# Substitutions in a nanobody directed at a GIY-YIG nuclease family protein

The target is a bacterial GIY-YIG nuclease family protein, and the binder is a nanobody (VHH) of 113 residues. All structures and binding effects described here are predictions from computer models, not measurements.

Target sequence: MALKSEVILLTHRLKKSENLTKSEQFQTYQLYIKISHDLFLTIGQLGQFCFPAGLYIYTGSAKRSMDKRLTRHLAPNKKLRWHIDYLLNNPCAKIIDIKKYKATECQVNAGTNGRIIVPGFGASDCRAGCGSHLKYCSLQQEC

Starting design: EVQLVESGGGVVQPGGSLRLSCVASRIDYYSYRMAWYRQTPGNQRDWLATILLSGWKVYADSVKGRFTVSRDNAKNTVYLQMNSLRPEDTALYYCRDDINDYWGQGTLVTVSS

Folding the sequences together gives this model.
């Protein structure tokens, strides 16, 4: 059950992130994902990982058809293609908000606070040394 | 705890419109992710639309262009506007809190001439 204080904190994080990127031409997006229970998942060829419950922020990019990409992430029933698909395939992992950015994927990810749970997640084409494009924070901590 | 209550169902002719509402029982409760489903006898519930707290929306192909989901966060209410209704839209319509797995009791929509 989401407590009022948790909702207020998560809503504030969502609003704050939006204020950092004011752009008319978007290339980068973030998925804000709530994981309701600790999970143990296989993420493609990266291996198996324990995902503690809490808030996760995935940073990705789309040069064309960003809204179609985002619609795909939100929709049920899709084929596994990207690392993010292995996470979202679990019913305990749900997108709760989406933000768009003009800055590059690596710039946005570098500005995103949180721990790395899955090294290499969504970062196969990253040249900035980000480590992972999925960041974790507990619901009790601000990212 | 939290109850979801749907309303606005009824009998309507083909081509008609109805607006469904889904109200959460607690004023201090915010649902990050709400969805609409429908069910006909003998079948599983079909997903129709999802709306996030921020207003982001996605629709099933079967209702895209005819149905619109919206929300009024101050009233803790989610809406489904159904236009150009067809006999195959006849079903029991449910709202769901996708995060906490709460379901409403459903509201019946019947489309017949």
């Amino acid at each position: 059950m989401a407590l009022k204080s948790e909702v207020i904190l998560l809503t504030h994080r969502l609003k704050k992130s939006e204020n950092l990127t004011k752009s008319e031409q978007f290339q980068t997006y973030q998925l804000y994902i709530k994981i309701s229970h600790d999970l143990f998942l296989t993420i493609g060829q990266l291996g198996q990982f324990c995902f503690p419950a809490g808030l996760y922020i995935y940073t990705g990019s789309a040069k064309r058809s960003m809204d179609k990409r985002l619609t795909r992430h939100l929709a049920p029933n899709k084929k596994l293609r990207w690392h993010i698909d292995y996470l979202l395939n679990n019913p305990c992992a749900k997108i709760i908000d989406i933000k768009k950015y003009k800055a590059t994927e690596c710039q946005v990810n570098a500005g995103t606070n949180g721990r790395i749970i899955v090294p290499g997640f969504g970062a196969s084409d990253c040249r900035a040394g980000c480590g992972s494009h999925l960041k974790y924070c507990s619901l009790q901590q601000e990212c | 705890e939290v109850q979801l209550v749907e309303s606005g169902g009824g009998v309507v002719q083909p081509g008609g419109s109805l607006r469904l509402s889904c109200v959460a029982s607690r004023i201090d409760y915010y649902s990050y992710r709400m969805a609409w489903y429908r069910q006909t006898p003998g079948n599983q519930r079909d997903w129709l639309a999802t709306i996030l707290l921020s207003g982001w929306k996605v629709y099933a192909d079967s209702v895209k262009g005819r149905f619109t989901v919206s929300r009024d966060n101050a009233k803790n209410t989610v809406y489904l506007q159904m236009n150009s209704l067809r006999p195959e839209d006849t079903a029991l319509y449910y709202c769901r809190d996708d995060i906490n797995d709460y379901w409403g009791q459903g509201t019946l929509v019947t489309v017949s001439s």

Residues are numbered sequentially along each chain, not by an antibody convention. The starting design lies across a target strand running from K94 to I98 and a neighbouring helix bearing L70, T71 and L74. From CDR2, L52 rests between strand and helix, S54 hydrogen-bonds to the target's D97, and W56 and V58 lean on the helix. From CDR1, R33 hydrogen-bonds to the target's backbone at L74 and I95, while D28, Y29, Y30 and Y32 meet the target's N-terminal segment. From CDR3, I99 touches the target's K34, K94 and I96, and framework residue W47 meets its P76.

Each candidate is made from the best design so far, called the template, and compared with it. The starting design is the first template.

1. Where L52R is made, predicted affinity falls steeply. In the template, this CDR2 leucine nestles against the target's L74 and I95 to I98, whereas the candidate cannot be placed reliably on the target. Although the target's D97 offers an opposite charge, the surroundings are mostly hydrophobic and probably suit a long, charged side chain poorly. L52 stays.

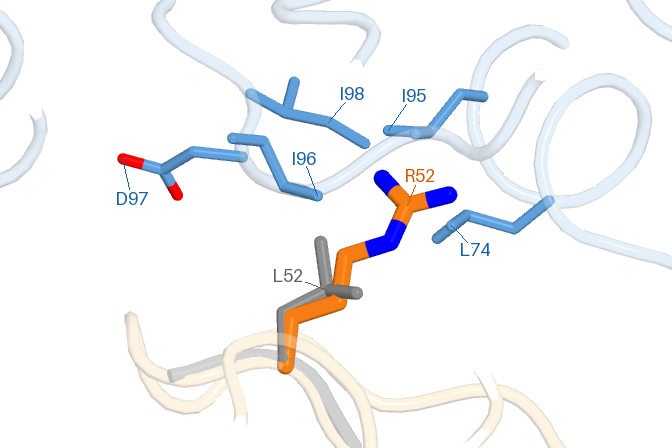
L52R, laid onto the earlier design's pose beside target residues L74 and I95 to I98, with the old side chain gray, the new one orange and the target's residues blue. Each close-up shows one of several predicted models, with close polar atoms joined by dashes; the text follows the consensus of the predictions, so the two can differ.

2. For the Y29R candidate, the modelled interface binds about as well as the template's. The CDR1 tyrosine touches the target's M1, but the arginine finds no lasting partner. The pose shifts, parting D28 from the target's K4, and Y30 and Y32 from its V7. These N-terminal contacts appear to contribute little, and the template is unchanged.

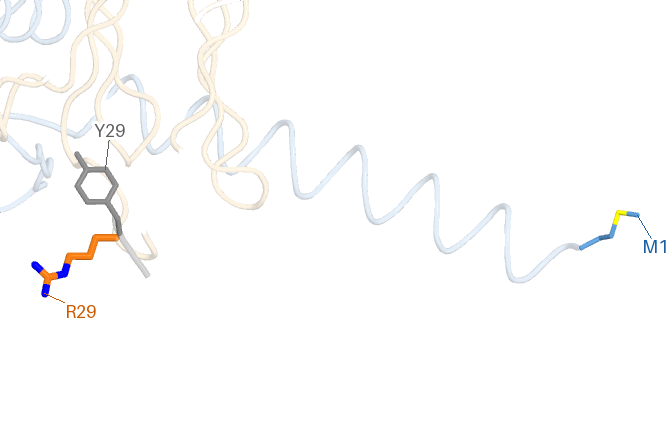
Y29R near the target's M1.

3. Binding is evaluated for R33L with I99L, a pair predicted to hurt it severely. No dependable pose emerges. A leucine side chain cannot supply the hydrogen bonds that R33 makes to the target's backbone at L74 and I95, while the second substitution reshapes the residue lying against its K34, K94 and I96. Losing the hydrogen bonds is the likelier cause, but this candidate cannot separate the two effects. Neither substitution is kept.

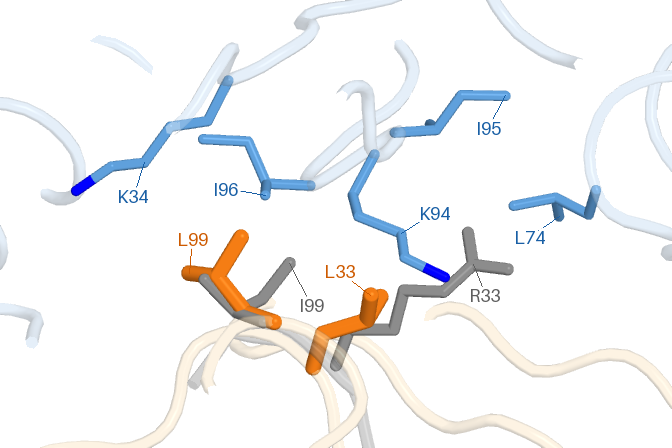
R33L and I99L with the target's K34, L74, K94, I95 and I96.

4. After W56F and I99V, the binder likely binds much as before. The phenylalanine reaches the same target residues as the tryptophan, L70, L74 and I98, while the shorter valine only grazes K34, K94 and I96. Elsewhere, Y30 gains a backbone-to-backbone hydrogen bond with the target's A2, and L52 loses touch with its L74. Either these changes are minor or they offset one another, and the template stands.

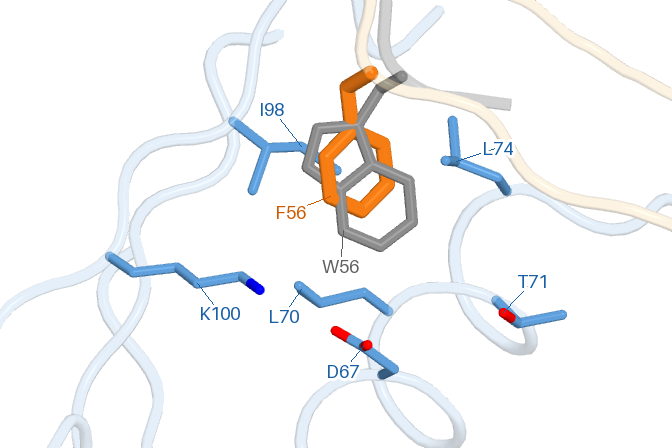
W56F among target residues including L70, T71, L74 and I98.

5. Where N100H is made, predicted affinity is preserved. The CDR3 asparagine touches the target's M1, and the histidine holds no consistent contact. Chain ends are often mobile, which may explain why this contact is worth so little. The substitution is not carried forward.

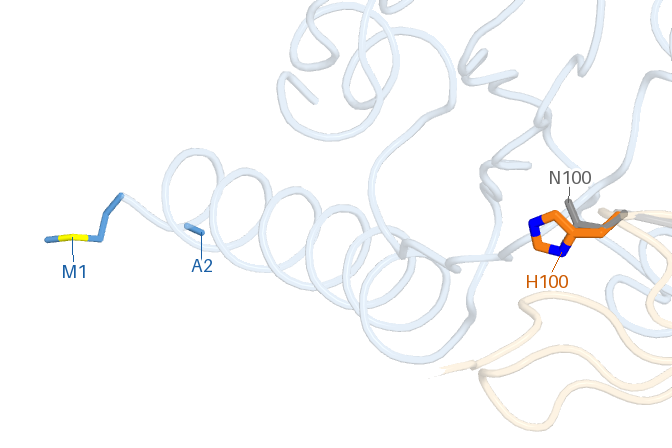
N100H near the target's M1 and A2.

6. For the candidate carrying W56F alone, the interface is computed to bind no differently. The smaller ring again covers the target's L70, L74 and I98, so the tryptophan's extra bulk and ring NH seem unnecessary. R33, L52 and I99 lose contact with the target's K94, I95 and K34, respectively, at no evident cost. The template keeps W56.

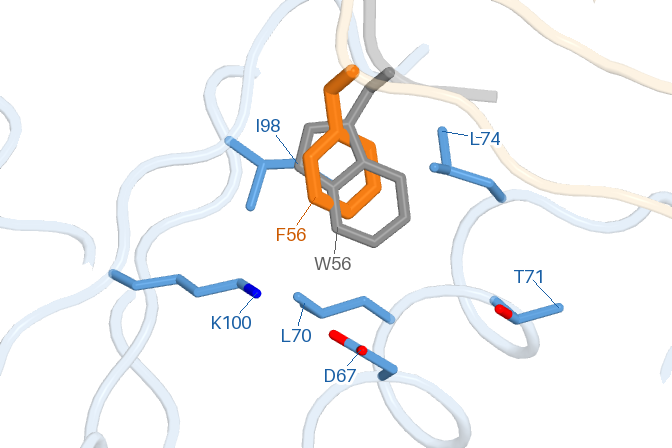
W56F beside target residues including L70, T71, L74 and I98.

7. Binding is evaluated for Y30N, which is predicted neither to help nor to hurt. The small, polar asparagine gives up the tyrosine's contact with the target's V7. D28 also leaves the target's K4, and Y32 leaves its V7 and L10. As with Y29R, the N-terminal segment seems dispensable as a partner. The template is retained.

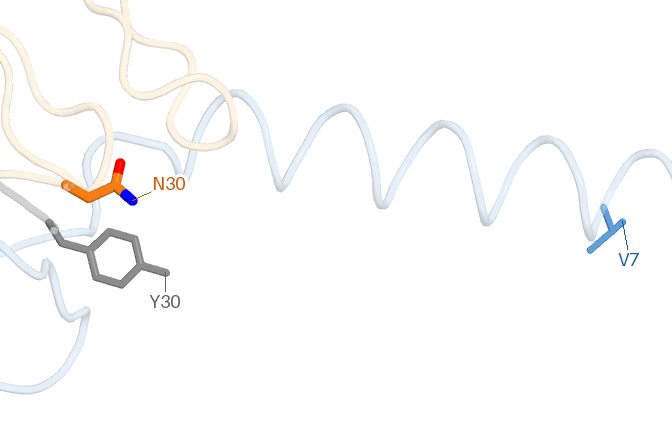
Y30N near the target's V7.

8. After Y32R, the binder likely binds as before. The tyrosine spans the target's V7, L10 and I96, whereas the arginine meets only I96, presumably through its hydrocarbon stem. The pose shifts, bringing V58 against the target's A75, separating D28 and Y30 from the N-terminal segment, and breaking the hydrogen bond from R33 to the target's L74. Position 32 apparently does not need an aromatic ring, but the arginine is not adopted.

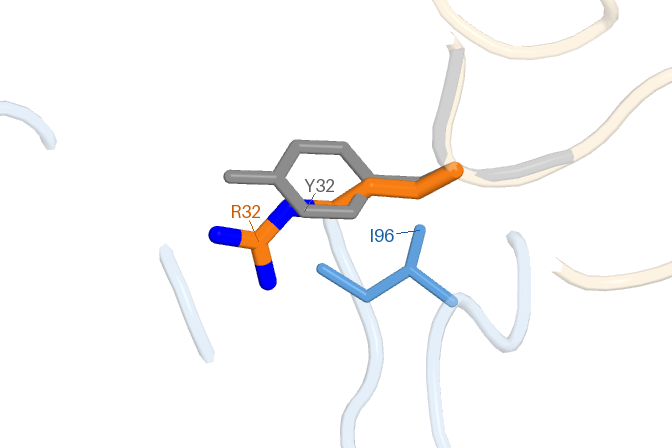
Y32R beside the target's I96, with the old binder laid onto the new pose.

9. Where W56I is made, predicted affinity climbs. Of the tryptophan's target partners, L70, L74 and I98, the isoleucine keeps only I98. D28, L52 and I99 also lose contact with the target's K4, I95 and K34, respectively, so the contacts alone do not explain the gain. Since phenylalanine makes no difference here, one possibility is that a compact, branched side chain fits beside the strand more comfortably than either aromatic does. This candidate becomes the template.

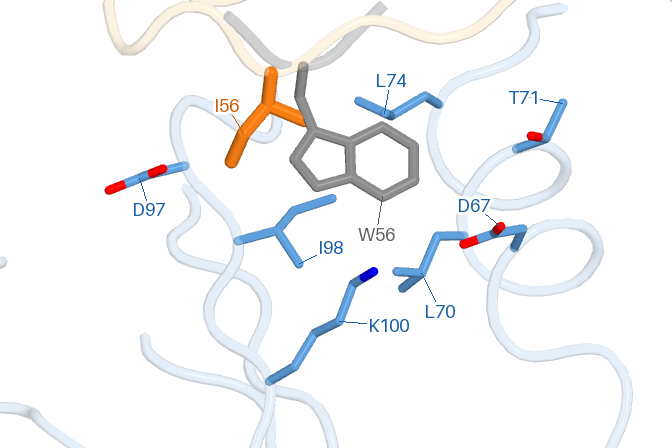
W56I with target residues including L70, L74, D97 and I98.

10. For the R33P candidate, the interface is predicted to bind far worse. The arginine's hydrogen bonds to the target's backbone at L74 and I95 are impossible for proline, and no credible pose is found. Removing a positive charge from beside the target's K94 evidently does not compensate. Proline may also distort CDR1, but the result agrees with the earlier candidate containing R33L in suggesting that the arginine anchors the binder. R33 stays.

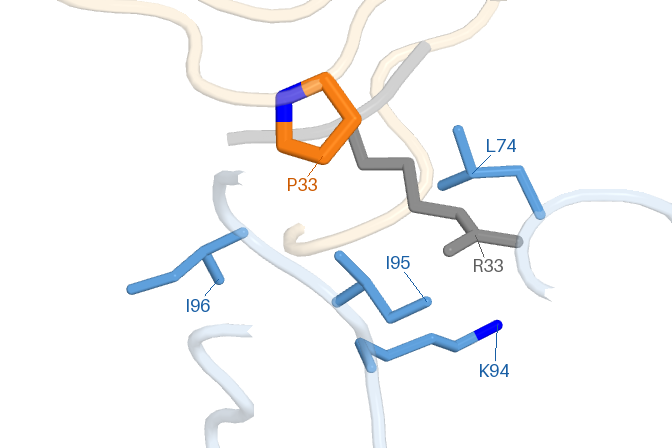
R33P beside the target's L74, K94, I95 and I96.

11. Binding is evaluated for Y32V with R33M, which together are expected to weaken it greatly. In the present template, Y32 touches the target's A2, V7, L10, K34 and I96, but the candidate has no trustworthy pose to compare. Methionine approaches arginine in length and flexibility, yet lacks the guanidinium group that donates hydrogen bonds to backbone carbonyls. That loss is a plausible cause, although the valine may share responsibility. Both substitutions are discarded.

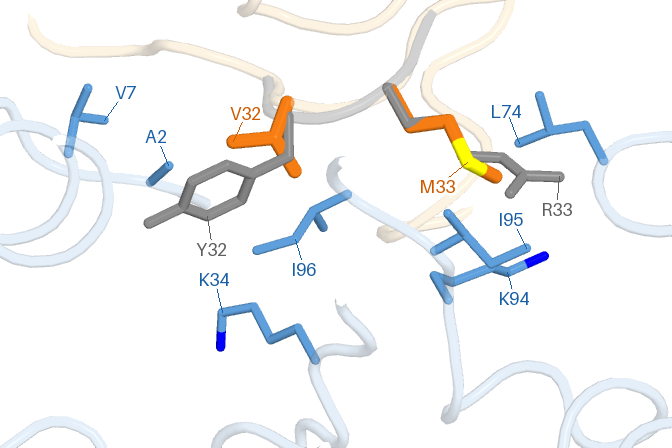
Y32V and R33M, laid onto the earlier design's pose, with target residues including V7, L74, I95 and I96.

12. After I99L, the binder likely binds about as tightly as the template. Here the isoleucine touches only the target's K94, while the leucine also reaches K34 and I96 without apparent benefit. This tolerance, though seen on a newer template, points to R33L as the damaging substitution in candidate 3. The template keeps I99.

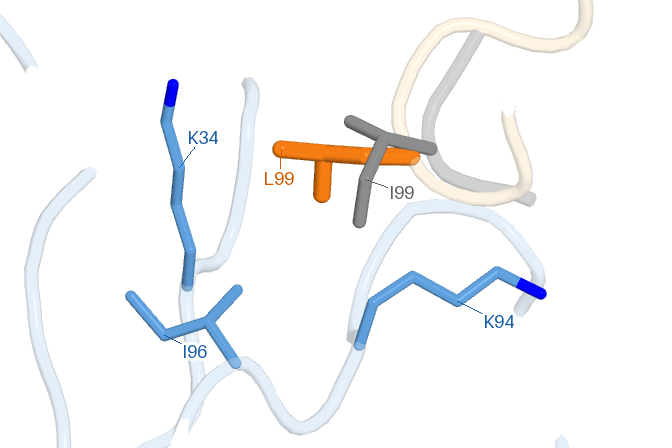
I99L against the target's K34, K94 and I96.

13. Where R26Y and L52Y are made together, predicted affinity drops sharply. The model no longer settles on a convincing pose. R26 has no regular target partner in the template, whereas L52 sits against the target's L74, I96 and D97. A bulky ring with a polar hydroxyl in that central site is therefore the more probable culprit, although neither substitution is isolated. The pair is dropped.

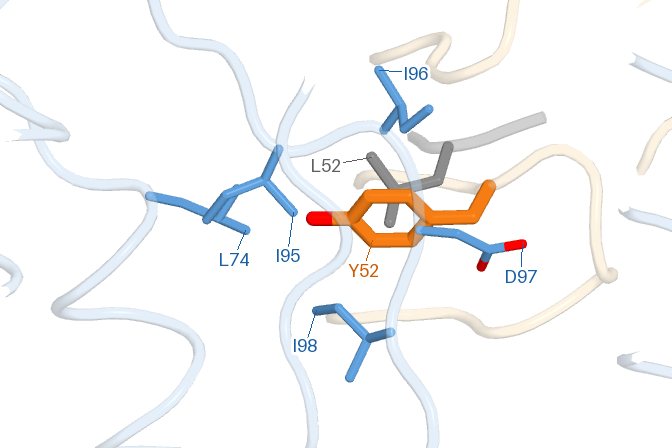
L52Y with the target's L74 and I95 to I98.

14. For the candidate combining R33F and S54Y, the interface is computed to bind much worse. Its placement on the target becomes uncertain. Phenylalanine cannot replace the hydrogen bonds from R33 to the target's L74 and I95, and tyrosine is probably too long to reproduce the one from S54 to its D97. Because every candidate lacking R33 fares similarly, this one says little about position 54 itself. The template is unchanged.

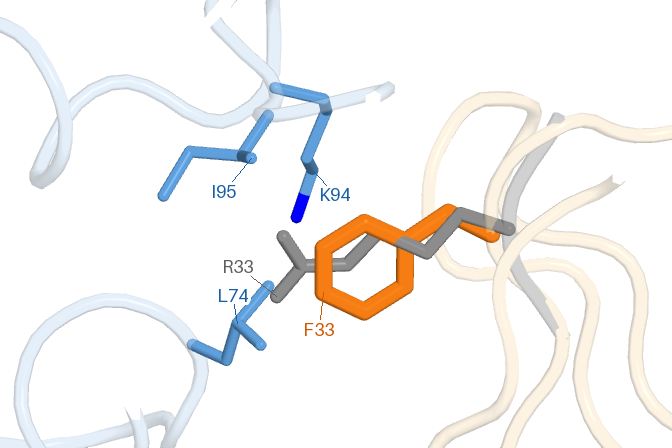
R33F, laid onto the earlier design's pose, beside the target's L74, K94 and I95.

15. Binding is evaluated for Y32L with V58G, a pair predicted to help it. The leucine keeps the target's I96 and releases A2, V7, L10 and K34. The glycine, having no side chain, only brushes T71 and L74 on the target's helix, where the valine rested. Meanwhile, L52 regains contact with the target's I95. Trimming these flanking residues may let the centre of the interface seat better, but neither substitution can be credited alone. Both enter the template.

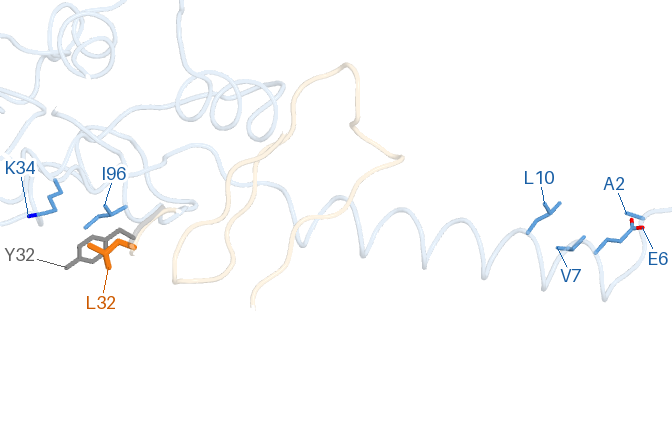
Y32L with target residues including V7, L10, K34 and I96.

16. After D101G, the binder likely binds as before. Neither the aspartate nor the glycine at this CDR3 position keeps contact with the target, and the lost charge and added backbone freedom have no clear effect. The template keeps D101.

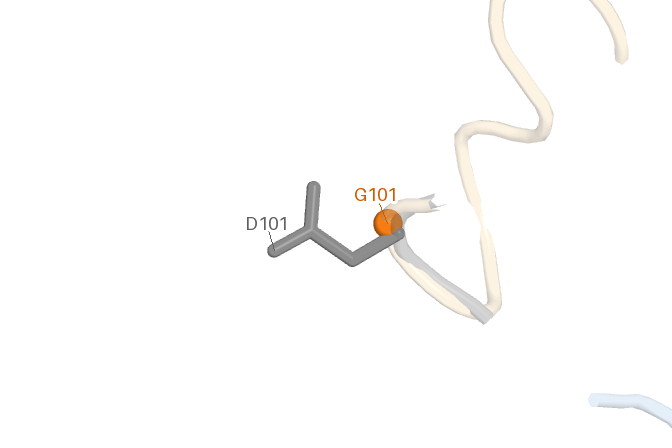
D101G, with the old binder laid onto the new pose and no target residue close enough to be drawn.

17. Where L52F is made, predicted affinity declines. The phenylalanine keeps the leucine's target partners, L74 and I95 to D97, and adds I98. W47 also gains the target's T71 and L74, and D98 forms a backbone hydrogen bond to its K94. However, R33 loses both its hydrogen bond to the target's L74 and its contact with K94. The larger ring may disturb this anchor, although Y32R breaks the same hydrogen bond without penalty. With the arginine and tyrosine results, this suggests a site that favors leucine's size and shape. L52 stays.

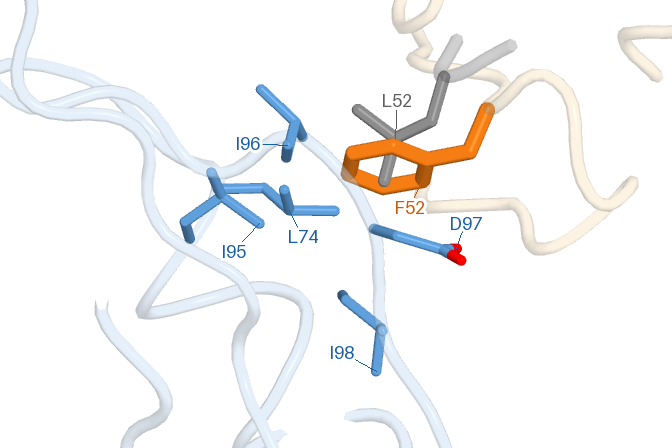
L52F against the target's L74 and I95 to I98.

The best design overall is candidate 15, which carries Y32L, W56I and V58G. It is predicted to bind far better than the starting design, and its interface is modelled with confidence.

Final design: EVQLVESGGGVVQPGGSLRLSCVASRIDYYSLRMAWYRQTPGNQRDWLATILLSGIKGYADSVKGRFTVSRDNAKNTVYLQMNSLRPEDTALYYCRDDINDYWGQGTLVTVSS

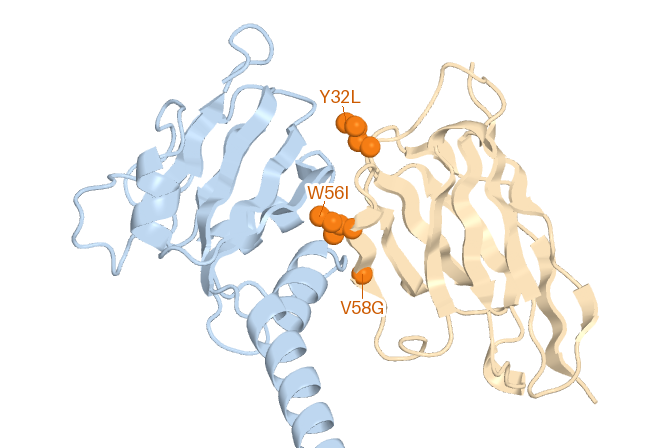
The whole final complex, with the target pale blue, the binder pale orange and the side chains that differ from the start shown as orange spheres.

The predictions favor a binder centred on the target's K94 to I98 strand and the neighbouring L74. Binder positions 33 and 52 appear to carry the interface. Position 33 calls for arginine, which hydrogen-bonds to the target's backbone at L74 and I95 despite the like charge of K94 nearby. Position 52 calls for a medium-sized aliphatic side chain, with leucine the best of those tried. S54 supplies a hydrogen bond to the target's D97, and W47 covers its A75 and P76, though neither is tested alone.

Around this core, the models prefer compact side chains: isoleucine at 56 against the target's I98, and leucine at 32 against its I96 in combination with glycine at 58. Position 99 accepts isoleucine or leucine beside the target's K94. They argue against replacing R33 with a nonpolar residue, against placing a positive charge or an aromatic ring at 52, and against pursuing contacts for their own sake, particularly with the target's N-terminal segment.